Redesigning a nanobody against a RelE/ParE family toxin

The target is a bacterial type II toxin-antitoxin system toxin of the RelE/ParE family, possibly a single domain of it: MPPRPLQITAFTRPNSKFAKMVRRLPSRMQRELERVIDELCAGELAPGRNLERLRIGDNFYSVRLNRNFRFVFSILDDGIGWAIAVGPHDTAYEVAERSQQ

The binder is a nanobody, numbered sequentially along its chain, and its starting sequence is: QVQLQESGGGLVQAGGSLRLSCAASGSIRSFLDMGWYRQAPGKQRELVAHSTIGGRTNYADSVKGRFTISRDNAKNTVYLQMNSLKPEDTAVYYCNADRWRVQSGDIHYWGQGTQVTVSS

Modelled complex:
């Protein structure tokens, strides 16, 4: 039997900080973020997403929207996703690190 | 395409119980809020019970203590346990769910409805 993939039931409604980051994204990246969230909730990430567990924080993960853009989230008990940051690589990780302070 | 399908309605004697189920199908895997509304003939649709993805619930005053909403987030399914049914509970019961989409914001979905008839 295949190993069980990372499974997210749903993401919480975004907070205002995350929503602001989304609005600053190019429209193409907003659509890609939507696809990634759907893929995560289906347990079927497309090739090239490069899911990683981050060293910052507990249970922080990142996926690629494309070569330059990242989505950082955490997974709570019961498989609920918590959106943390989205944007260019360095910006997304900087925001994620600050959320730990 | 998202479709909400209710089941579990029917005819029941006053004082009896029914359990409604509502399952989402299609490509959508997550909802924020799910709930139940009802509409009796000649009346406006009214909220019965509502559950957030985080587990917070809200009930219409007329059903508190008799109805219980629960949900299975992994299956995108919401249930309504209806106890101590009264003729006044007779209505079409509609499942409702919403989700947040990155570009569209909040989107609300409705089921087709299931009839609940409570006879005296």
């Amino acid at each position: 039997m295949p190993p069980r993939p990372l499974q997210i039931t749903a993401f919480t409604r975004p907070n205002s900080k995350f929503a602001k980051m989304v609005r600053r994204l190019p429209s193409r990246m907003q659509r890609e973020l939507e696809r990634v969230i759907d893929e995560l909730c289906a347990g079927e990430l497309a090739p090239g997403r490069n899911l990683e567990r981050l060293r910052i924080g507990d249970n922080f993960y990142s996926v690629r929207l494309n070569r330059n853009f990242r989505f950082v989230f955490s997974i709570l008990d019961d498989g609920i996703g918590w959106a943390i940051a989205v944007g260019p690589h360095d910006t997304a990780y900087e925001v994620a690190e600050r959320s730990q302070q | 395409q998202v479709q909400l399908q209710e089941s579990g309605g029917g005819l029941v004697q006053a004082g009896g119980s029914l359990r409604l189920s509502c399952a989402a199908s299609g490509s959508i895997r997550s909802f924020l809020d799910m709930g139940w509304y009802r509409q009796a003939p000649g009346k406006q649709r009214e909220l019965v019970a509502h559950s957030t993805i985080g587990g917070r619930t809200n009930y219409a005053d007329s059903v508190k203590g008799r109805f219980t909403i629960s949900r299975d987030n992994a299956k995108n399914t919401v249930y309504l346990q209806m106890n101590s049914l009264k003729p006044e509970d007779t209505a079409v019961y509609y499942c409702n769910a919403d989700r947040w989409r990155v570009q569209s914001g909040d989107i609300h979905y409705w089921g087709q409805g299931t009839q609940v008839t409570v006879s005296s």

Every structure and every binding outcome described here is computed, not measured in an experiment.

The first round tries S30V, in the first CDR loop of the binder. Predicted affinity for the S30V variant goes up. In the starting design S30 has only marginal contact with the target's A10 and C41. V30 instead rests against T9, in the loop that runs from T9 to P14 of the target. A likely reason is that valine offers a larger nonpolar surface than serine's small polar side chain. S30V is carried forward and becomes part of the template.

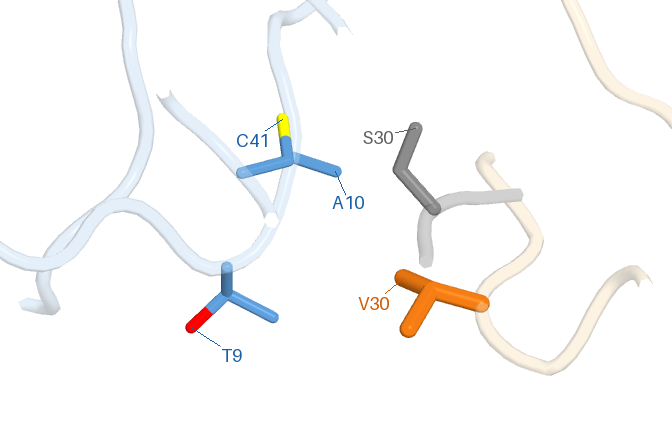
Close-up of S30V, with the old side chain in gray, the new one in orange, and the target's T9, A10 and C41 in blue. The close-ups each come from a single predicted structure, whose polar contacts are dashed; the text goes by what most predictions agree on, which may be fewer bonds.

The next round takes L32G, two residues further along the same loop. From what the model says, L32G likely diminishes binding. In the template, L32 of the binder packs against T12 and R13 of the target. Glycine has no side chain to do this, and G32 keeps no lasting contact. The binder's I53 picks up some packing on T12, but that evidently does not make up for the loss. The simplest inference is that the missing hydrophobic bulk matters here. The template stays as it was.

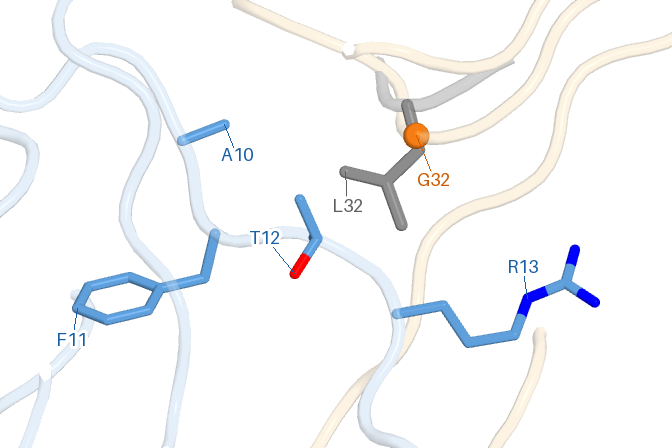
Close-up of L32G, with the target's A10, F11, T12 and R13.

I53Y moves to the second CDR loop. Applied to the template, I53Y is predicted to disfavor binding. I53 sits against I80, on a strand of the target. Y53 keeps that contact and adds T9 and A10, while the binder's F31 gains packing on F11 and T12. Counted locally, this looks like an improvement, yet V30 loses its packing on T9, and both L32 and D106 lose theirs on R13. Perhaps the bulkier aromatic ring is accommodated only at the expense of its neighbors. I53 is kept.

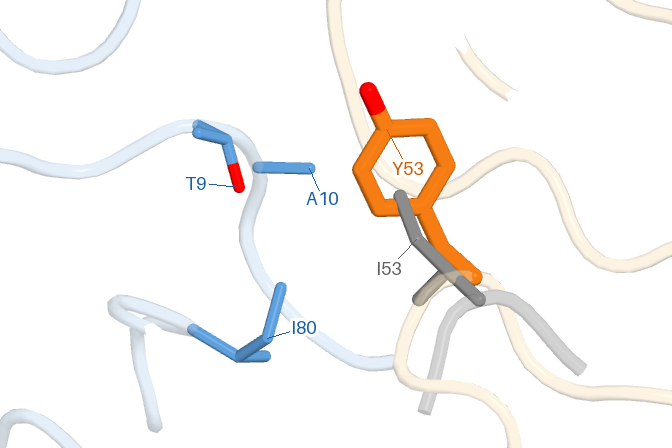
Close-up of I53Y, with the target's T9, A10 and I80.

G54N changes the neighboring residue in the second CDR loop. If the binder is given G54N, it will likely bind the target no differently. G54 comes near the target's D78 without really engaging it, and N54 does little more, grazing D78 and I80. Asparagine is polar but still small, which may be why it adds so little. The substitution is not carried forward.

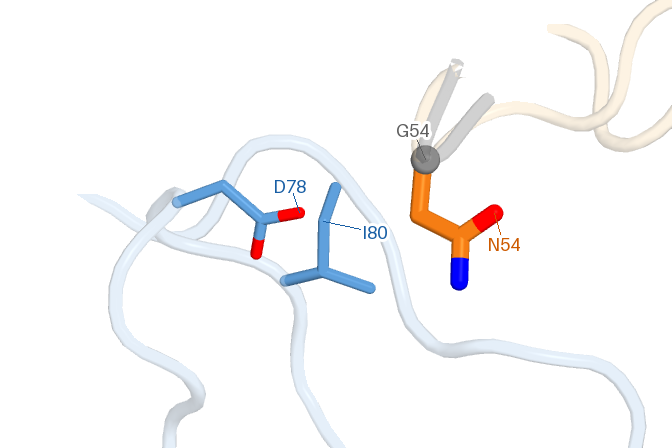
Close-up of G54N, with the target's D78 and I80.

L32F returns to the position where glycine was tried, this time with a large aromatic side chain. Predicted affinity for the L32F variant goes down. F32 does not hold on to T12 or R13, even though it is hydrophobic. I53 gains packing on A10 and T12, but Q103 loses a hydrogen bond to the target's Q30, and D106 loses its packing on R13. Phenylalanine is probably too bulky for the place leucine occupies, so L32 remains in the template.

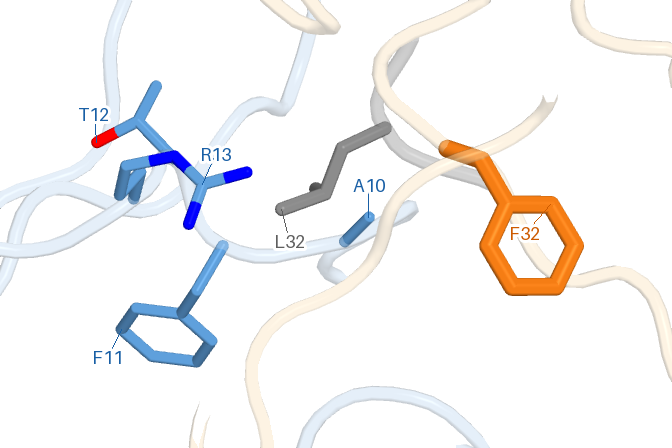
Close-up of L32F, with the target's A10, F11, T12 and R13.

R101V removes a positive charge from the third CDR loop. From what the model says, R101V likely has no effect on binding. That may seem surprising, because R101 packs on E34 and forms salt bridges with E34 and D38, two acidic residues on a helix of the target. V101 merely brushes E34. However, the binder's R29, in the first CDR loop, now forms salt bridges with both acids. One arginine may therefore be standing in for the other. The template still carries R101.

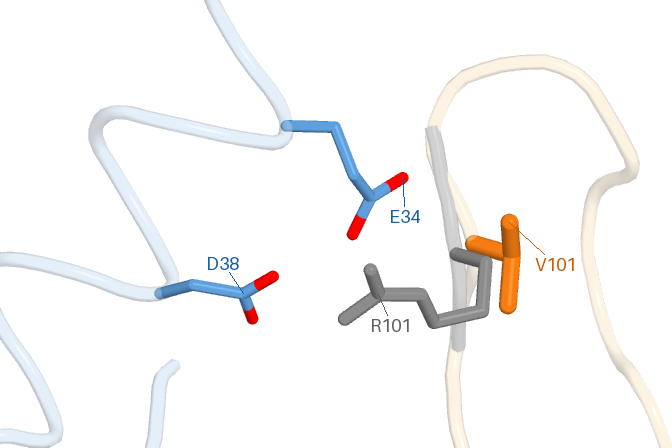
Close-up of R101V, with the target's E34 and D38.

L32M tests a third replacement for L32, a flexible, unbranched hydrophobic side chain of similar size. Applied to the template, L32M is predicted to disfavor binding. M32 loses the packing on T12 and R13 and has only slight contact with F11. I53 again gains T12, while V30 loses its packing on T9. Since methionine is also nonpolar, hydrophobic character alone does not seem to be enough; leucine's shape probably matters too. L32 stays.

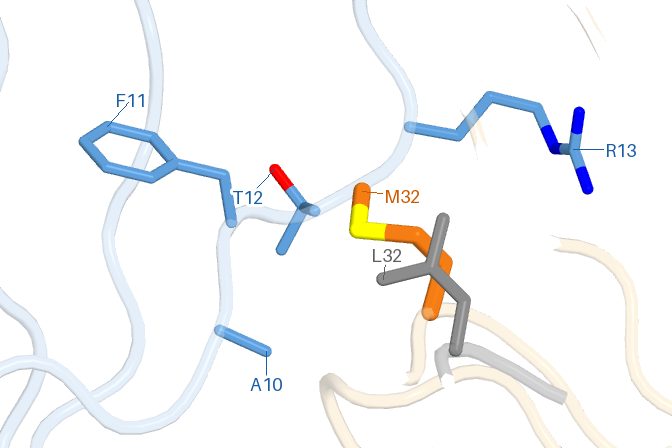
Close-up of L32M, with the target's A10, F11, T12 and R13.

D106G removes an acidic side chain near the end of the third CDR loop. If the binder is given D106G, it will likely bind the target much worse. D106 packs on the target's R13 and forms a salt bridge with it. Glycine can do neither, and the model no longer settles on a trustworthy placement of the binder, so there are no new contacts to interpret. Losing a negative charge opposite an arginine is a plausible cause of so large a drop. D106 is retained.

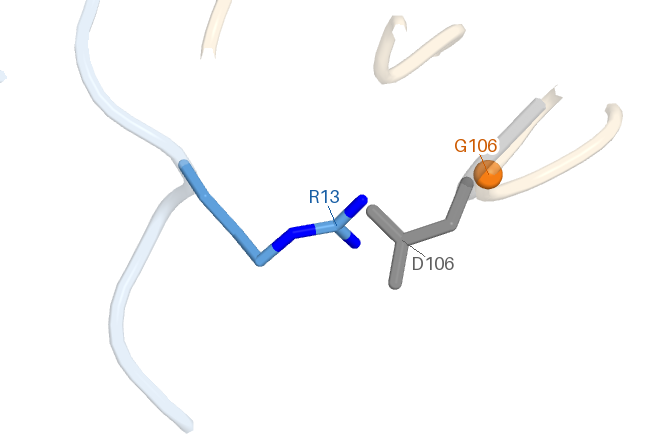
Close-up of D106G, with the target's R13.

I107E alters the very next residue, exchanging a hydrophobic side chain for an acidic one. Predicted affinity for the I107E variant goes up. Neither I107 nor E107 has a lasting contact with the target, so the substitution cannot be explained by anything it touches. The differences appear in the first CDR loop: I28 now packs on A42, and R29 packs on I37 and forms a salt bridge with E34. How a change at position 107 would produce them is not clear from the contacts. I107E joins S30V in the template.

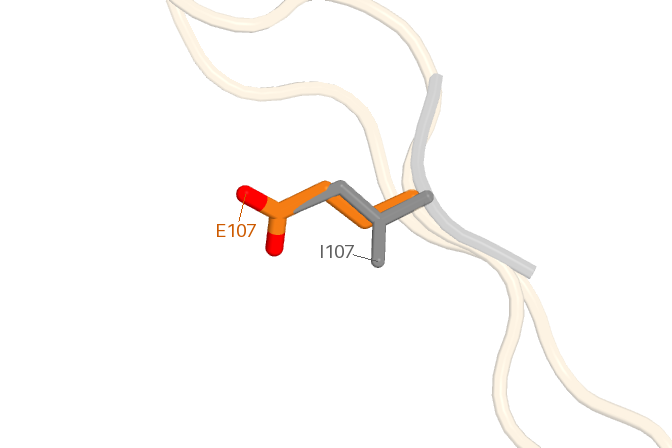
Close-up of I107E, where no target residue is close enough to be drawn.

V30G goes back to the position altered in the first round and strips it of its side chain. From what the model says, V30G likely diminishes binding. The hydrogen bond between the backbones of residue 30 and the target's T9 survives, but the side-chain packing on T9 is gone. I53 gains A10, while I28 loses A42 and R29 loses both its salt bridge with E34 and its packing on I37. The backbone bond alone is apparently not enough, and valine's nonpolar bulk seems to be useful. V30 is kept.

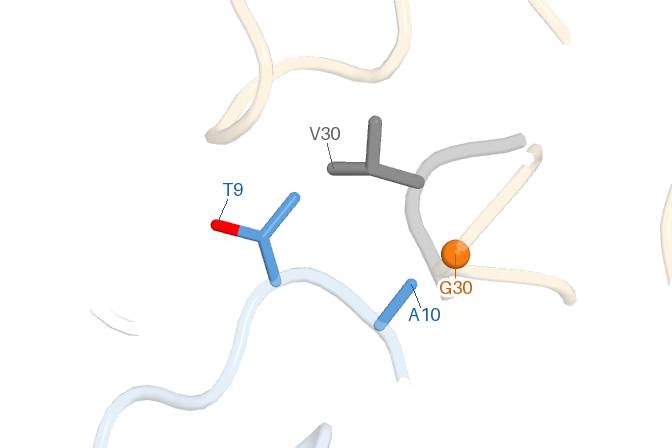
Close-up of V30G, with the target's T9 and A10.

V102R places a long, charged side chain in the middle of the third CDR loop. Applied to the template, V102R is predicted to disfavor binding strongly. V102 packs among Q30, L33 and E34 on a target helix, and its backbone makes a hydrogen bond to E34. With arginine there, the model finds no placement it can trust. E34 might have been expected to welcome a positive charge, so the likelier problem is arginine's size and charge where a compact nonpolar side chain had packed. V102 remains.

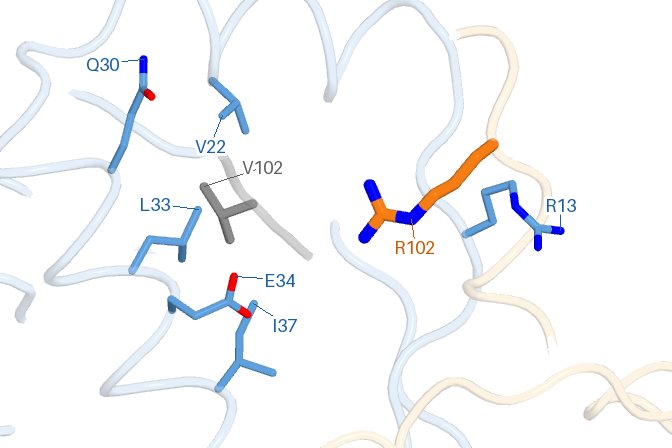
Close-up of V102R, laid onto the earlier design's pose, with the target's R13, V22, Q30, L33, E34 and I37.

I28V trims a single carbon from a side chain in the first CDR loop. If the binder is given I28V, it will likely bind the target worse. I28 packs on D38, C41 and A42, toward the end of a target helix, and V28 keeps no lasting contact with any of them. I53 also loses I80, and Q103 loses its hydrogen bond to S27. Valine is probably just too short to reach. The template is unchanged.

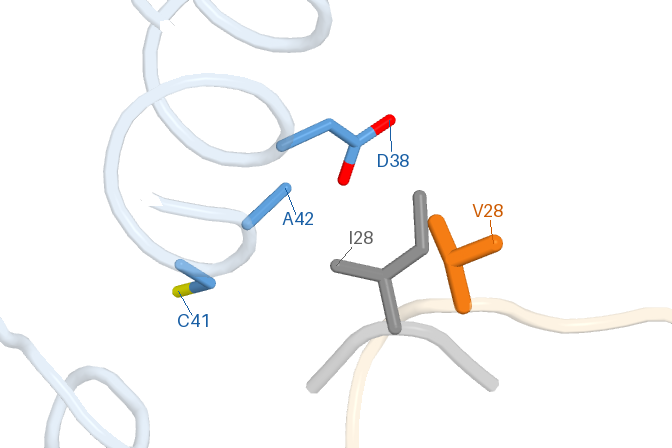
Close-up of I28V, with the target's D38, C41 and A42.

I28K tries a longer, positively charged side chain at the same position. Predicted affinity for the I28K variant stays the same. K28 still reaches D38, C41 and A42, though only loosely. Lysine's length, along with a positive charge near the acidic D38, may offset the weaker packing, which would also fit the poorer showing of the shorter valine. With no predicted gain, I28 stays.

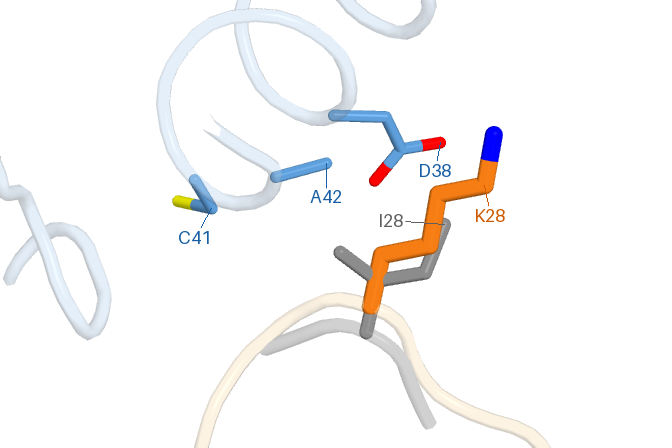
Close-up of I28K, with the target's D38, C41 and A42.

G54F revisits the second CDR loop, where asparagine was tried earlier, with a large aromatic side chain. From what the model says, G54F likely enhances binding. G54 has no lasting contact in the current template, whereas F54 packs on T12, L76, D78 and I80, joining a target loop to its neighboring strands. The likely reason is that phenylalanine has the size and nonpolar surface to cover this patch, which the small, polar asparagine lacked. G54F is carried forward, so the template now holds S30V/G54F/I107E.

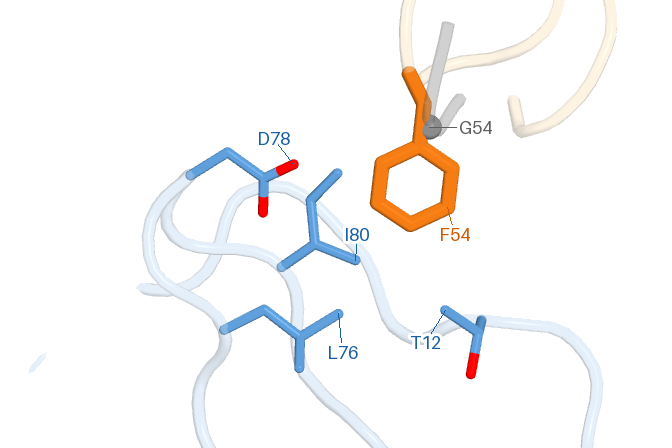
Close-up of G54F, with the target's T12, L76, D78 and I80.

L32S puts a small polar side chain at position 32. Applied to the template, L32S is predicted to disfavor binding strongly. S32 does engage the target, packing on R13 and forming a hydrogen bond to it, but the contact with T12 is lost. Elsewhere, R29 gives up its salt bridge with D38, V30 its backbone hydrogen bond with T9, and Q103 its hydrogen bond to S27, although Q103 gains packing on R31. One polar contact seems a poor exchange for leucine's hydrophobic bulk. L32 is kept.

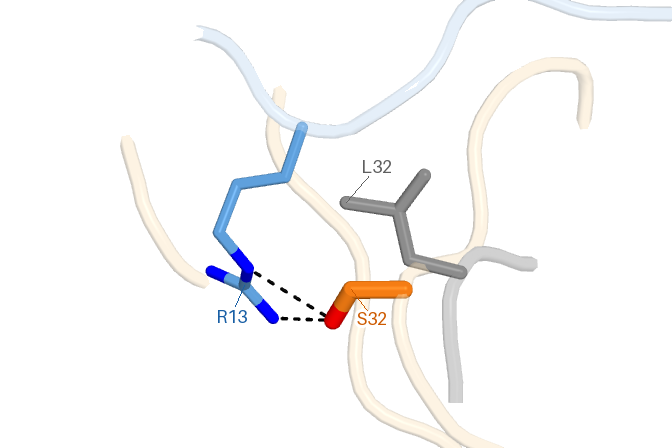
Close-up of L32S, with the old binder laid onto the new pose, and the target's R13.

D98F replaces an acidic residue at the start of the third CDR loop with an aromatic one. If the binder is given D98F, it will likely bind the target worse. D98 forms a salt bridge with R13, while F98 makes only passing contact with it. The binder's D33 loses its own salt bridge with R13 as well. Phenylalanine has no charge to offer an arginine, which probably accounts for at least part of the drop. D98 stays in the template.

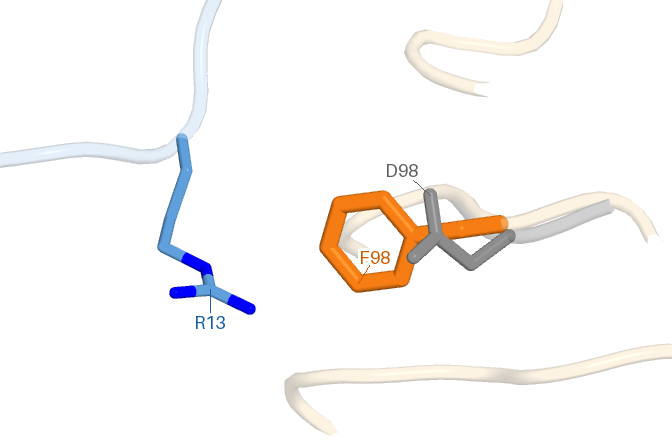
Close-up of D98F, with the target's R13.

R101L again removes the positive charge at position 101, now in the improved template. Predicted affinity for the R101L variant goes down sharply. R101 packs on E34 and forms a salt bridge with it; L101 only skims that residue. Q103 also loses its hydrogen bonds to S27 and Q30. When valine was tried here, R29 took up new salt bridges with the acids, but in this template R29 already makes them. That may leave nothing in reserve to compensate. R101 is retained.

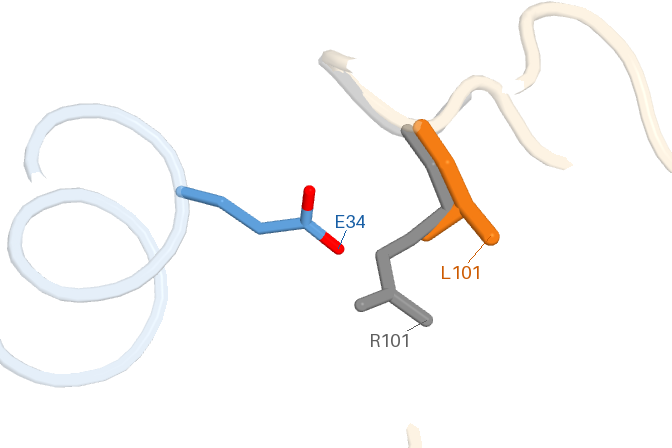
Close-up of R101L, with the target's E34.

The best design overall is therefore S30V/G54F/I107E, which is predicted to bind far better than the starting nanobody. Its sequence is: QVQLQESGGGLVQAGGSLRLSCAASGSIRVFLDMGWYRQAPGKQRELVAHSTIFGRTNYADSVKGRFTISRDNAKNTVYLQMNSLKPEDTAVYYCNADRWRVQSGDEHYWGQGTQVTVSS

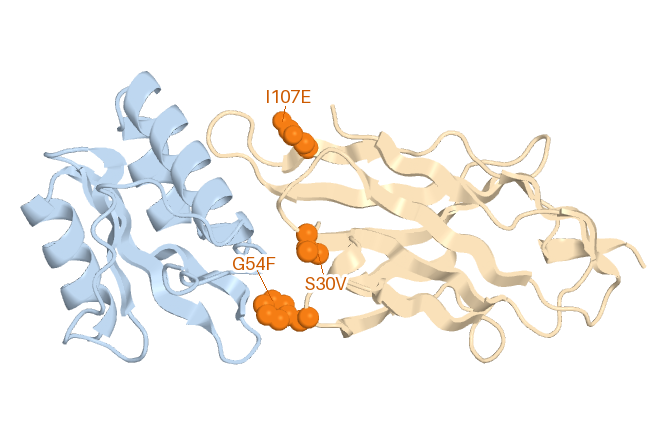
The whole final complex, with the target in pale blue, the binder in pale orange, and the side chains that differ from the start shown as orange spheres.

Taken together, the predictions favor a binder that surrounds the target's R13 with acidic side chains. D33, D98 and D106 all form salt bridges with it in the final model. Replacing D98 or D106 is costly, while D33 was never varied. On the target helix, E34 and D38 call for positive charge, supplied by R29 and R101. Losing R101 was tolerated in one template and very damaging in another, though with a different replacement each time, so keeping both arginines is the safer choice.

Between these charged sites, the predictions favor nonpolar side chains of the right size. Position 32 wants leucine: glycine, serine, methionine and phenylalanine all do worse. Position 30 prefers valine to serine or glycine, and position 102 prefers valine to arginine. Position 28 needs reach, which isoleucine and lysine have and valine lacks. At position 53, isoleucine is favored over tyrosine, whereas position 54 rewards the broad ring of phenylalanine and gains nothing from asparagine. Glutamate at position 107 is also favored, though the contacts do not show why.

What to avoid is removing charge opposite R13, placing a long charged side chain at position 102, and judging a substitution only by the contacts it gains, since tyrosine at position 53 gained several and still came out worse.